# Nanobody design against ribosomal protein bL21

The target was large ribosomal subunit protein bL21 from Granulibacter bethesdensis.

Target sequence: MFAVIRTGGKQYRVTPNAVLKVEKLEAEPGSTITFTDVLAVGGEGNLTIGAPVVAGASVTATVIAQDRLDKIVVFKKRRRQNSRRKNGHRQHVTVLRVGDIVAA

Starting nanobody, numbered sequentially along the chain: QVQLVEYGGGSVQAGGYLRLSCVASGSDDSIYYGGWYRQAPGKERELVASIYGGDGTEYADSVKGRFTISRDNAKNTVYLQMNSLKPEDTAVYYCAALFRDDMGEAYWGQGTQVTVSS

Backbone model:
């Protein structure tokens, strides 16, 4: 069984026990988050596509860590014109382990 | 192109040992999260062991005291030392990894068969 969830403006295909990094979410390590923006649920020849979400479907996940990427996200930082793009600090992320996928 | 390849699977008698290796290629980045999972026929893939952050580890209750996860980031490799193997450990073992600067889902290996005969 898999699901497609939307969080932080991005879509992620997830399966039970999968680990992923997503855009920062406000939650403490060890806590559980429930995603209801489930765009699809499927597996073994079955597929339910949301319009835009699958009503009643949910995905739970446990927060493993709140962290930052090592690399600095910058645009045009030195030898070019001044840039008003992404700033020069490290992007914050949340590391999750997927728990249950509930089909509607 | 990131690829994970598992090595070290095979057949062994109960009470034996195996050491699995998961070698990552195609990335300049270091492994942030490494995990070993297994899937027996007709069952969901389950977490066996994981290593993350500064050296935090997590083990399934069924393998505590018998299996040890470790990593070598200079070689982009995650290891699983499996001791005191039981027939119940028979499964396909998969490696999963997240790299320090990558976003999204973990990469998965193709799997390696471990068979423990009584």
């Amino acid at each position: 069984m898999f699901a497609v969830i939307r969080t932080g403006g991005k879509q992620y295909r997830v399966t039970p026990n999968a680990v992923l990094k997503v855009e920062k979410l406000e939650a403490e390590p060890g806590s559980t988050i429930t995603f209801t923006d489930v765009l699809a649920v499927g597996g073994e020849g079955n597929l339910t596509i949301g319009a835009p979400v699958v009503a009643g479907a949910s995905v739970t996940a446990t927060v493993i860590a709140q962290d930052r990427l090592d690399k600095i996200v910058v645009f045009k930082k030195r030898r070019r014109q001044n840039s008003r793009r992404k700033n020069g600090h490290r992007q914050h992320v949340t590391v999750l382990r997927v728990g249950d996928i509930v089909a509607a | 192109q990131v690829q994970l390849v598992e090595y070290g699977g095979g057949s062994v008698q109960a009470g034996g040992y195996l050491r699995l290796s998961c070698v990552a290629s195609g990335s300049d980045d270091s492994i942030y999260y490494g995990g070993w999972y297994r899937q027996a026929p007709g069952k969901e893939r389950e977490l066996v062991a994981s290593i993350y952050g500064g050296d935090g580890t997590e083990y399934a209750d069924s393998v505590k005291g018998r299996f040890t996860i470790s990593r070598d980031n200079a070689k982009n490799t995650v290891y699983l030392q499996m001791n005191s193997l039981k027939p119940e450990d028979t499964a396909v073992y998969y490696c999963a990894a997240l790299f320090r600067d990558d976003m999204g889902e973990a990469y998965w290996g193709q799997g390696t068969q471990v068979t423990v005969s009584s």

All structures and binding effects here were computed, and only experiments could confirm them.

## The aromatic residues of CDR1 and CDR2

The first mutant carried Y52W in the binder's CDR2, and its predicted effect was positive. Tyrosine and tryptophan both lay against target I64, but the larger indole probably covered this hydrophobic side chain better. Binder Y33 also reached I64, while framework Y37 lost a hydrogen bond to the backbone of target N17. This mutant became the baseline, the best design so far.

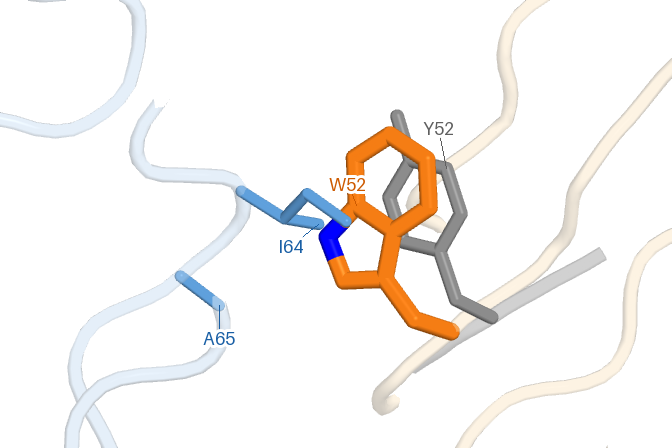
Y52W beside target I64 and A65, with the old side chain gray, the new one orange and target residues blue. These views use one predicted model apiece and draw its polar contacts as dashes; the discussion ignores those that don't recur across predictions.

Y32H, in CDR1, ranked lower than the baseline. The tyrosine had hydrogen-bonded to target D67 and rested against both D67 and V95. Histidine kept a bond to D67 and added one to target K21 but lost the packing, suggesting that polar contacts alone could not replace the larger ring.

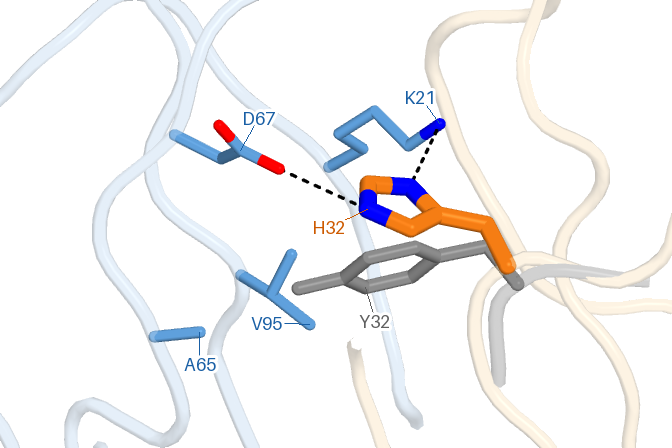
Y32H with target K21, A65, D67 and V95.

## CDR3 along target K21, and the neighboring CDR1

The CDR3 substitution G104Q was predicted to be very harmful. The glycine had formed a backbone-to-backbone hydrogen bond with target K21, and the mutant could not be placed reliably on the target. Glycine fits tight spaces and unusual backbone angles, either of which may have mattered here.

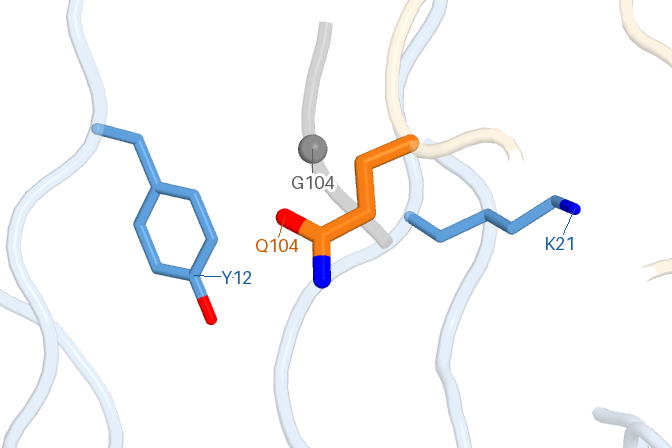
G104Q with target Y12 and K21.

A mutant combining Y33K, F99P, R100P and D101N ranked far lower. No dependable complex was modelled. In the baseline, binder Y33 touched target V19 and I64, the backbones of F99 and R100 bonded to target K21, and R100 and D101 engaged target D70. Proline lacks an amide hydrogen and restricts a loop, so it may have disrupted this arrangement, though no substitution could be blamed individually.

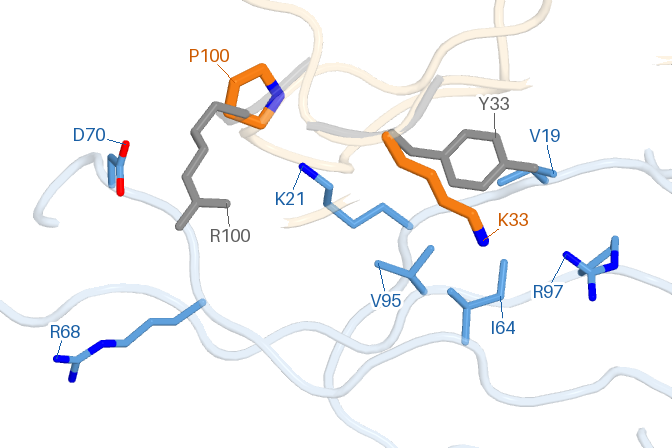
Y33K and R100P, laid onto the earlier design's pose, with target V19, K21, I64 and D70.

For Y32F, the predicted effect was strongly negative. Phenylalanine lacks the hydroxyl with which the binder's tyrosine could bond to target D67, and the binding mode became uncertain. Together with the histidine result, this suggested that the position benefited from having both a large ring and a polar tip.

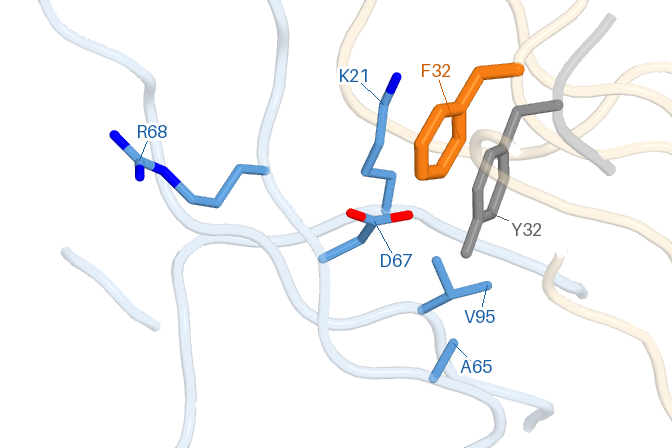
Y32F with target K21, D67 and V95.

M103W ranked lower. The binder's flexible methionine had nestled among target K21, V22, E23, L69 and V93, whereas the tryptophan mutant found no convincing placement. A rigid double ring was probably too bulky for this site.

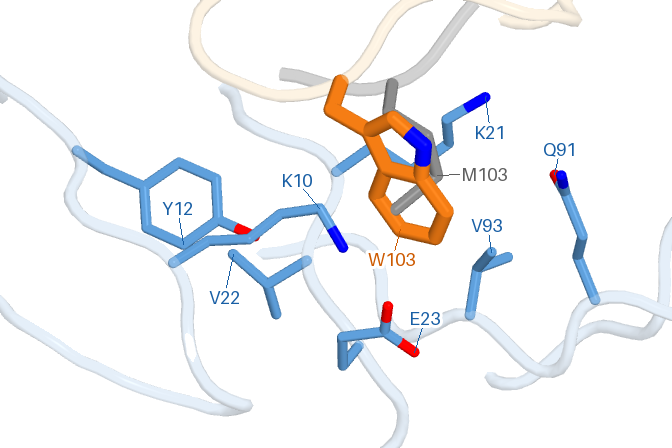
M103W with target K21, V22, E23 and V93.

F99T was predicted to be harmful. Its backbone hydrogen bond to target K21 survived, but neighboring binder R100 lost its packing and salt bridge with target D70. Because the phenylalanine side chain had no steady target contact, its contribution may have been to shape CDR3.

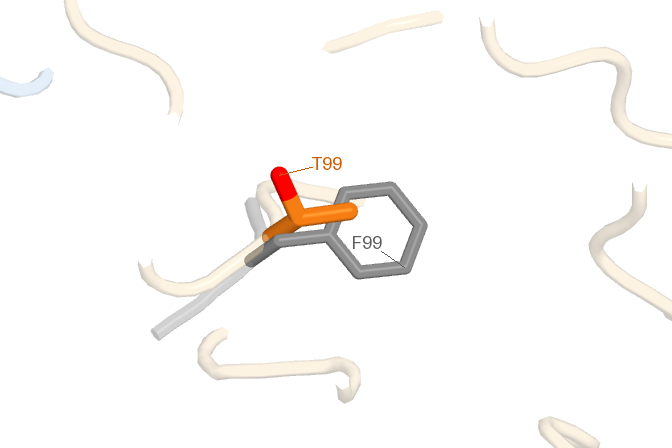
F99T, with no target residue close enough to be drawn.

At the same position, F99D ranked far lower. The model no longer settled on a complex, so the fate of the bond to target K21 was unknown. A short, charged side chain may have been a poor replacement for whatever hydrophobic support the ring gave the loop.

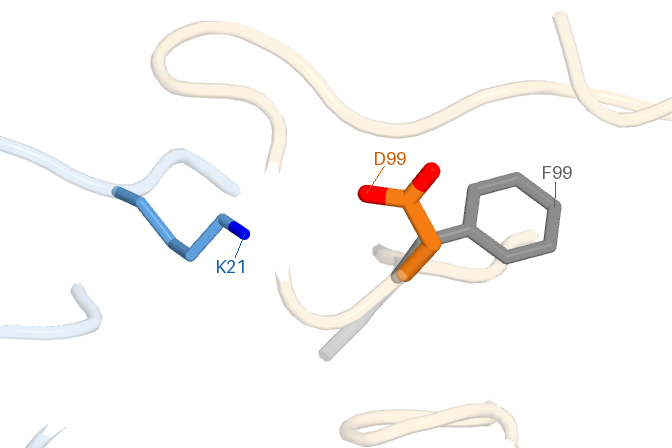
F99D with target K21.

Together, Y33F, F99L, D102T and E105D had a strongly negative predicted effect. The original binder residues had touched target V19 and I64 (Y33), bonded to K21 through their backbones (F99 and D102), and bonded to the backbone of target R13 (E105). Although the substitutions looked fairly mild, no trustworthy structure emerged, and the cause remained unresolved.

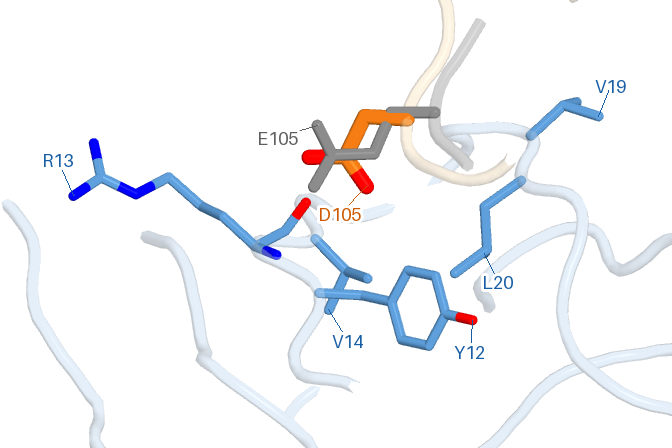
E105D with target Y12, R13, V14, V19 and L20.

The combination of Y32Q, F99L, R100Q and M103L was predicted to be very harmful. It removed the binder's ring beside target V95, the positive charge that paired with target D67 and D70, and the methionine against target L69 and V93. These changes may have added up, but the docking was too uncertain to separate them.

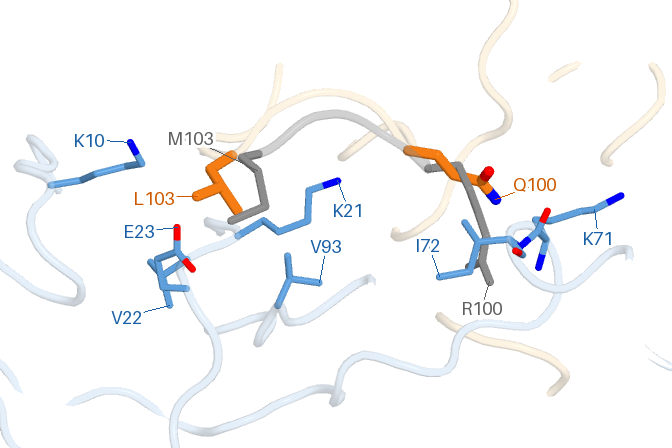
M103L and R100Q with target K21, V22, E23, K71 and V93.

## The end of CDR3, beside target A18 and V19

The single substitution A106Q ranked far higher. Alanine had touched target V19 and paired with it backbone to backbone. Glutamine kept both interactions, extended to target A18, and added a hydrogen bond to the V19 backbone. Its length and amide tip probably suited this exposed stretch of strand.

Elsewhere, binder W52 gained contact with target V19 and V95, and Y37 recovered its bond to target N17. Binder Y32 stopped packing against target D67, Y33 left I64, and R45 lost a backbone bond to N17. The new baseline carried Y52W and A106Q.

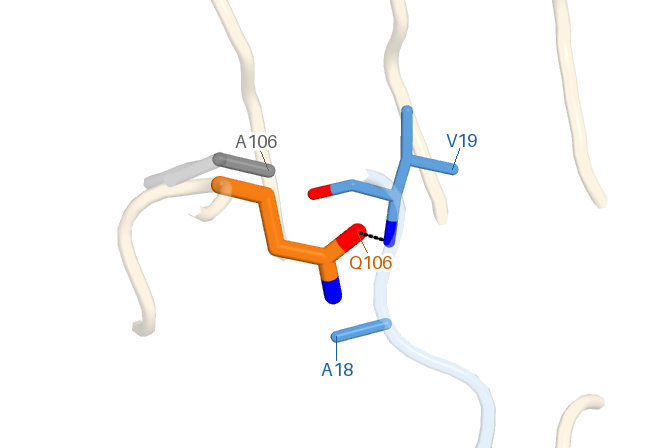
A106Q with target A18 and V19.

## CDR1 and CDR2 around target V19 and V95

G54R, in CDR2, had a negative predicted effect. Neither glycine nor arginine contacted the target steadily, so the cause was probably indirect. Binder W52 lost target V19 and V95, and R100 no longer packed against target D70. New contacts from binder Y32 to target D67 and L69, and from L47 to target R97, apparently did not compensate.

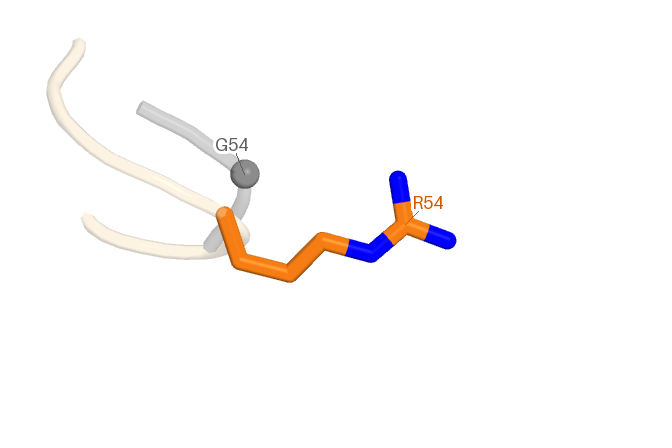
G54R, with the old binder laid onto the new pose and no target residue close enough to be drawn.

With Y33V, S50R, L98I and R100G, the mutant ranked far lower. It had no reliable bound structure. Binder S50 had hydrogen-bonded to target R97, so arginine there risked charge repulsion, while glycine at 100 could not form the salt bridge to target D70. The residues touching target V19 and K21, Y33 and L98, changed too, leaving several possible causes.

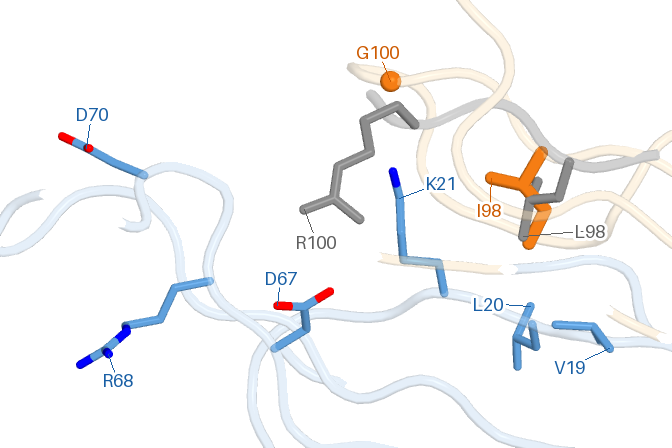
R100G and L98I with target V19, L20, K21 and D70.

On its own, Y33F was predicted to be harmless, ranking about level with the baseline. Phenylalanine lay against target V19 just as tyrosine had, so the hydroxyl seemed dispensable. Binder E105 gained contact with target T15, while S50 and E58 lost their links to target R97. The baseline kept its tyrosine.

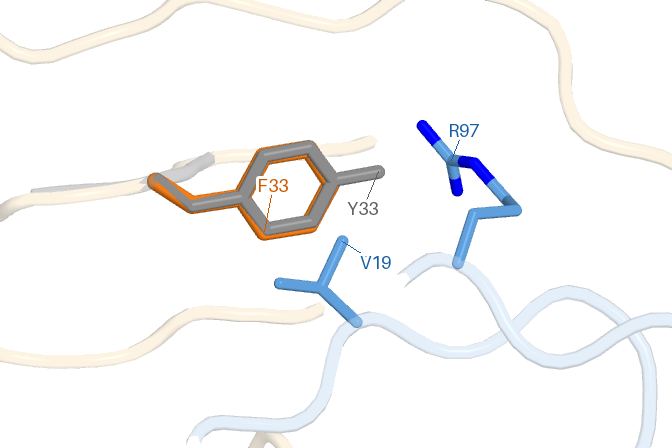
Y33F with target V19 and R97.

Y32R, L98W, D101I and D102L, made together, were predicted to be very harmful. The model could not position this mutant with confidence. It lost the binder's tyrosine against target K21 and V95, put a bulkier residue beside K21, and replaced both aspartates with hydrophobic residues, although D101 had bonded to the backbone of target D70 and K71. Crowding and lost polar contacts were both plausible explanations.

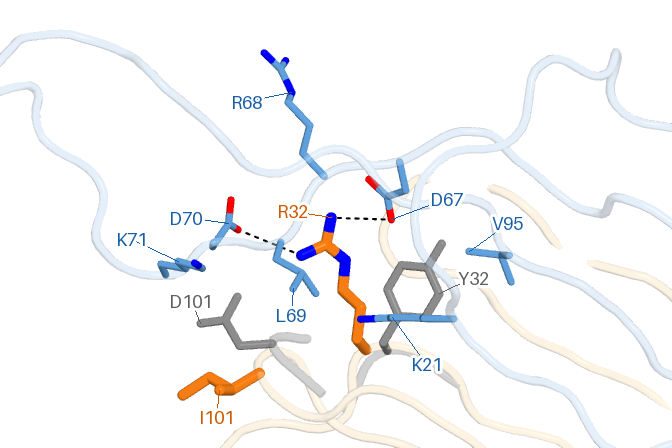
Y32R and D101I with target K21, D67, D70, K71 and V95.

Y33V alone ranked far lower. Valine still touched target V19, but binder W52 lost its contacts with V19 and V95. Since phenylalanine had been tolerated, an aromatic ring at 33 may have helped to position the tryptophan.

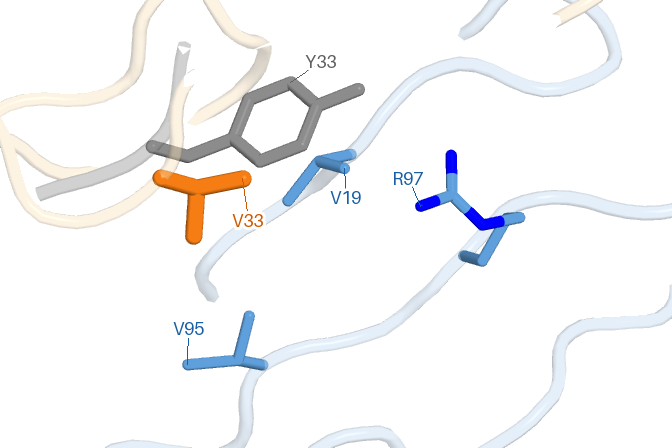
Y33V with target V19, V95 and R97.

## The CDR3 loop between target Y12 and D70

The predicted effect of F99E was negative. The backbone bond to target K21 remained, and binder S50 lost its bond to target R97. These contacts did not readily explain the result, but glutamate, like threonine and aspartate, put a polar group where the loop seemed to prefer a hydrophobic one.

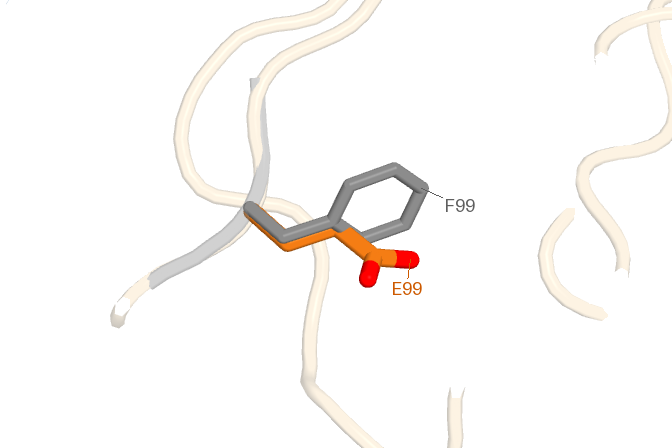
F99E, with no target residue near enough to be shown.

A mutant with L98Y, R100K, D101N and D102E ranked far lower. Binder Y98 still touched target K21, and E102, like the aspartate before it, only grazed the target. K100 kept the salt bridge to target D70 without the packing, N101 held D70 but lost target K71, and F99 lost its backbone bond to K21. The loop appeared to fit more loosely, though the responsible substitution was unclear.

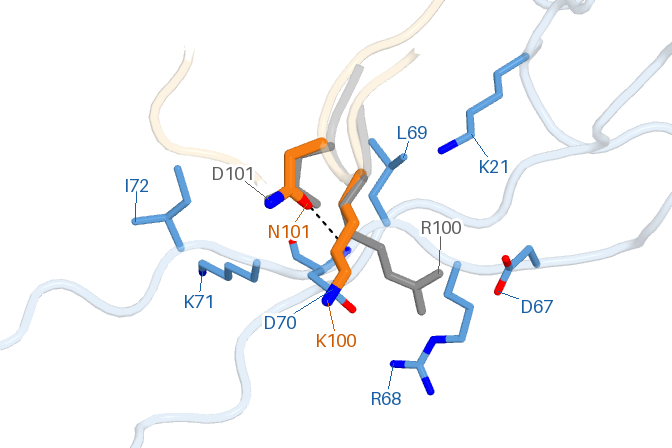
D101N and R100K with target K21, D67, D70 and K71.

The set F99L, D101N, M103I and E105V was predicted to be helpful. Binder L99 kept the backbone bond to target K21. N101 gave up target K71 but added a hydrogen bond to D70, and it removed a negative charge beside that acidic residue. I103 retained target L69 and V93, exchanging K21 and V22 for Q91. V105 packed against target Y12 and L20, replacing the glutamate's salt bridge to R13 and its contacts with V14, T15 and A18.

In addition, binder L98 gained target V19 and L20, and L47 reached N17, while Y32 and Y37 lost hydrogen bonds to target D67 and R97, respectively. Better hydrophobic packing may have outweighed the lost polar contacts. Credit belonged to the whole set, particularly as F99L and D101N had also appeared in poorly ranked mutants. This mutant became the baseline.

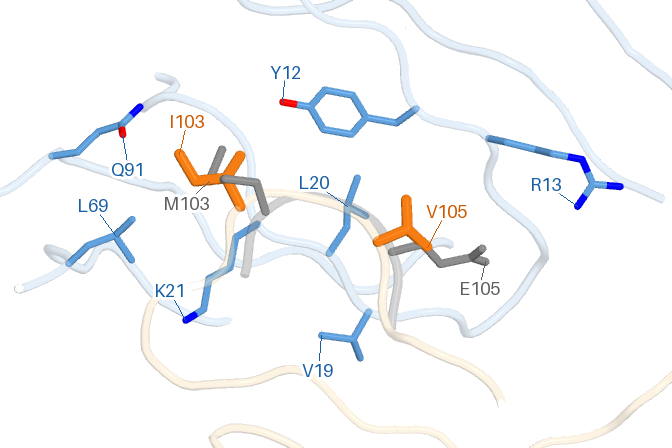
M103I and E105V with target Y12, R13, L20, L69 and Q91.

## What the target wants from a binder

The best design carried Y52W, F99L, D101N, M103I, E105V and A106Q. It ranked far higher than the starting nanobody, and its interface was predicted with confidence.

Final sequence: QVQLVEYGGGSVQAGGYLRLSCVASGSDDSIYYGGWYRQAPGKERELVASIWGGDGTEYADSVKGRFTISRDNAKNTVYLQMNSLKPEDTAVYYCAALLRNDIGVQYWGQGTQVTVSS

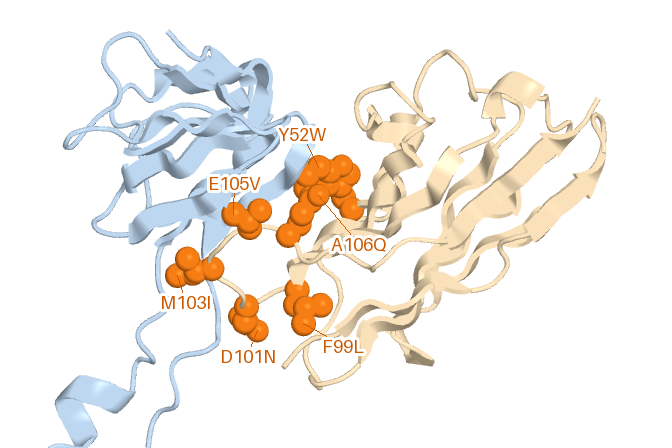
The final complex, with the target pale blue, the binder pale orange and side chains that differ from the start shown as orange spheres.

The predictions favored a CDR3 whose backbone bonded to the target strand from V19 to K21, through binder positions 99, 100, 104 and 106. Glycine was preferred at 104, and glutamine at 106 gave the largest predicted gain. The best design placed aliphatic residues at 98, 103 and 105, against target V19 and L20, L69 and V93, and Y12 and L20, respectively. It also had a hydrophobic residue at 99, arginine at 100 and a neutral hydrogen-bonding residue at 101, facing target D70.

Outside CDR3, the predictions favored tryptophan at binder position 52 over target V19, I64 and V95, an aromatic ring at 33, and tyrosine at 32. Binder S50 and E58 supplied polar partners for target R97, while Y37 and L47 met target N17.

They disfavored histidine or phenylalanine at 32, valine at 33, arginine at 54, polar or acidic residues at 99, tryptophan at 103 and glutamine at 104. Every mutant that replaced R100 also ranked far lower, although that position was never changed alone.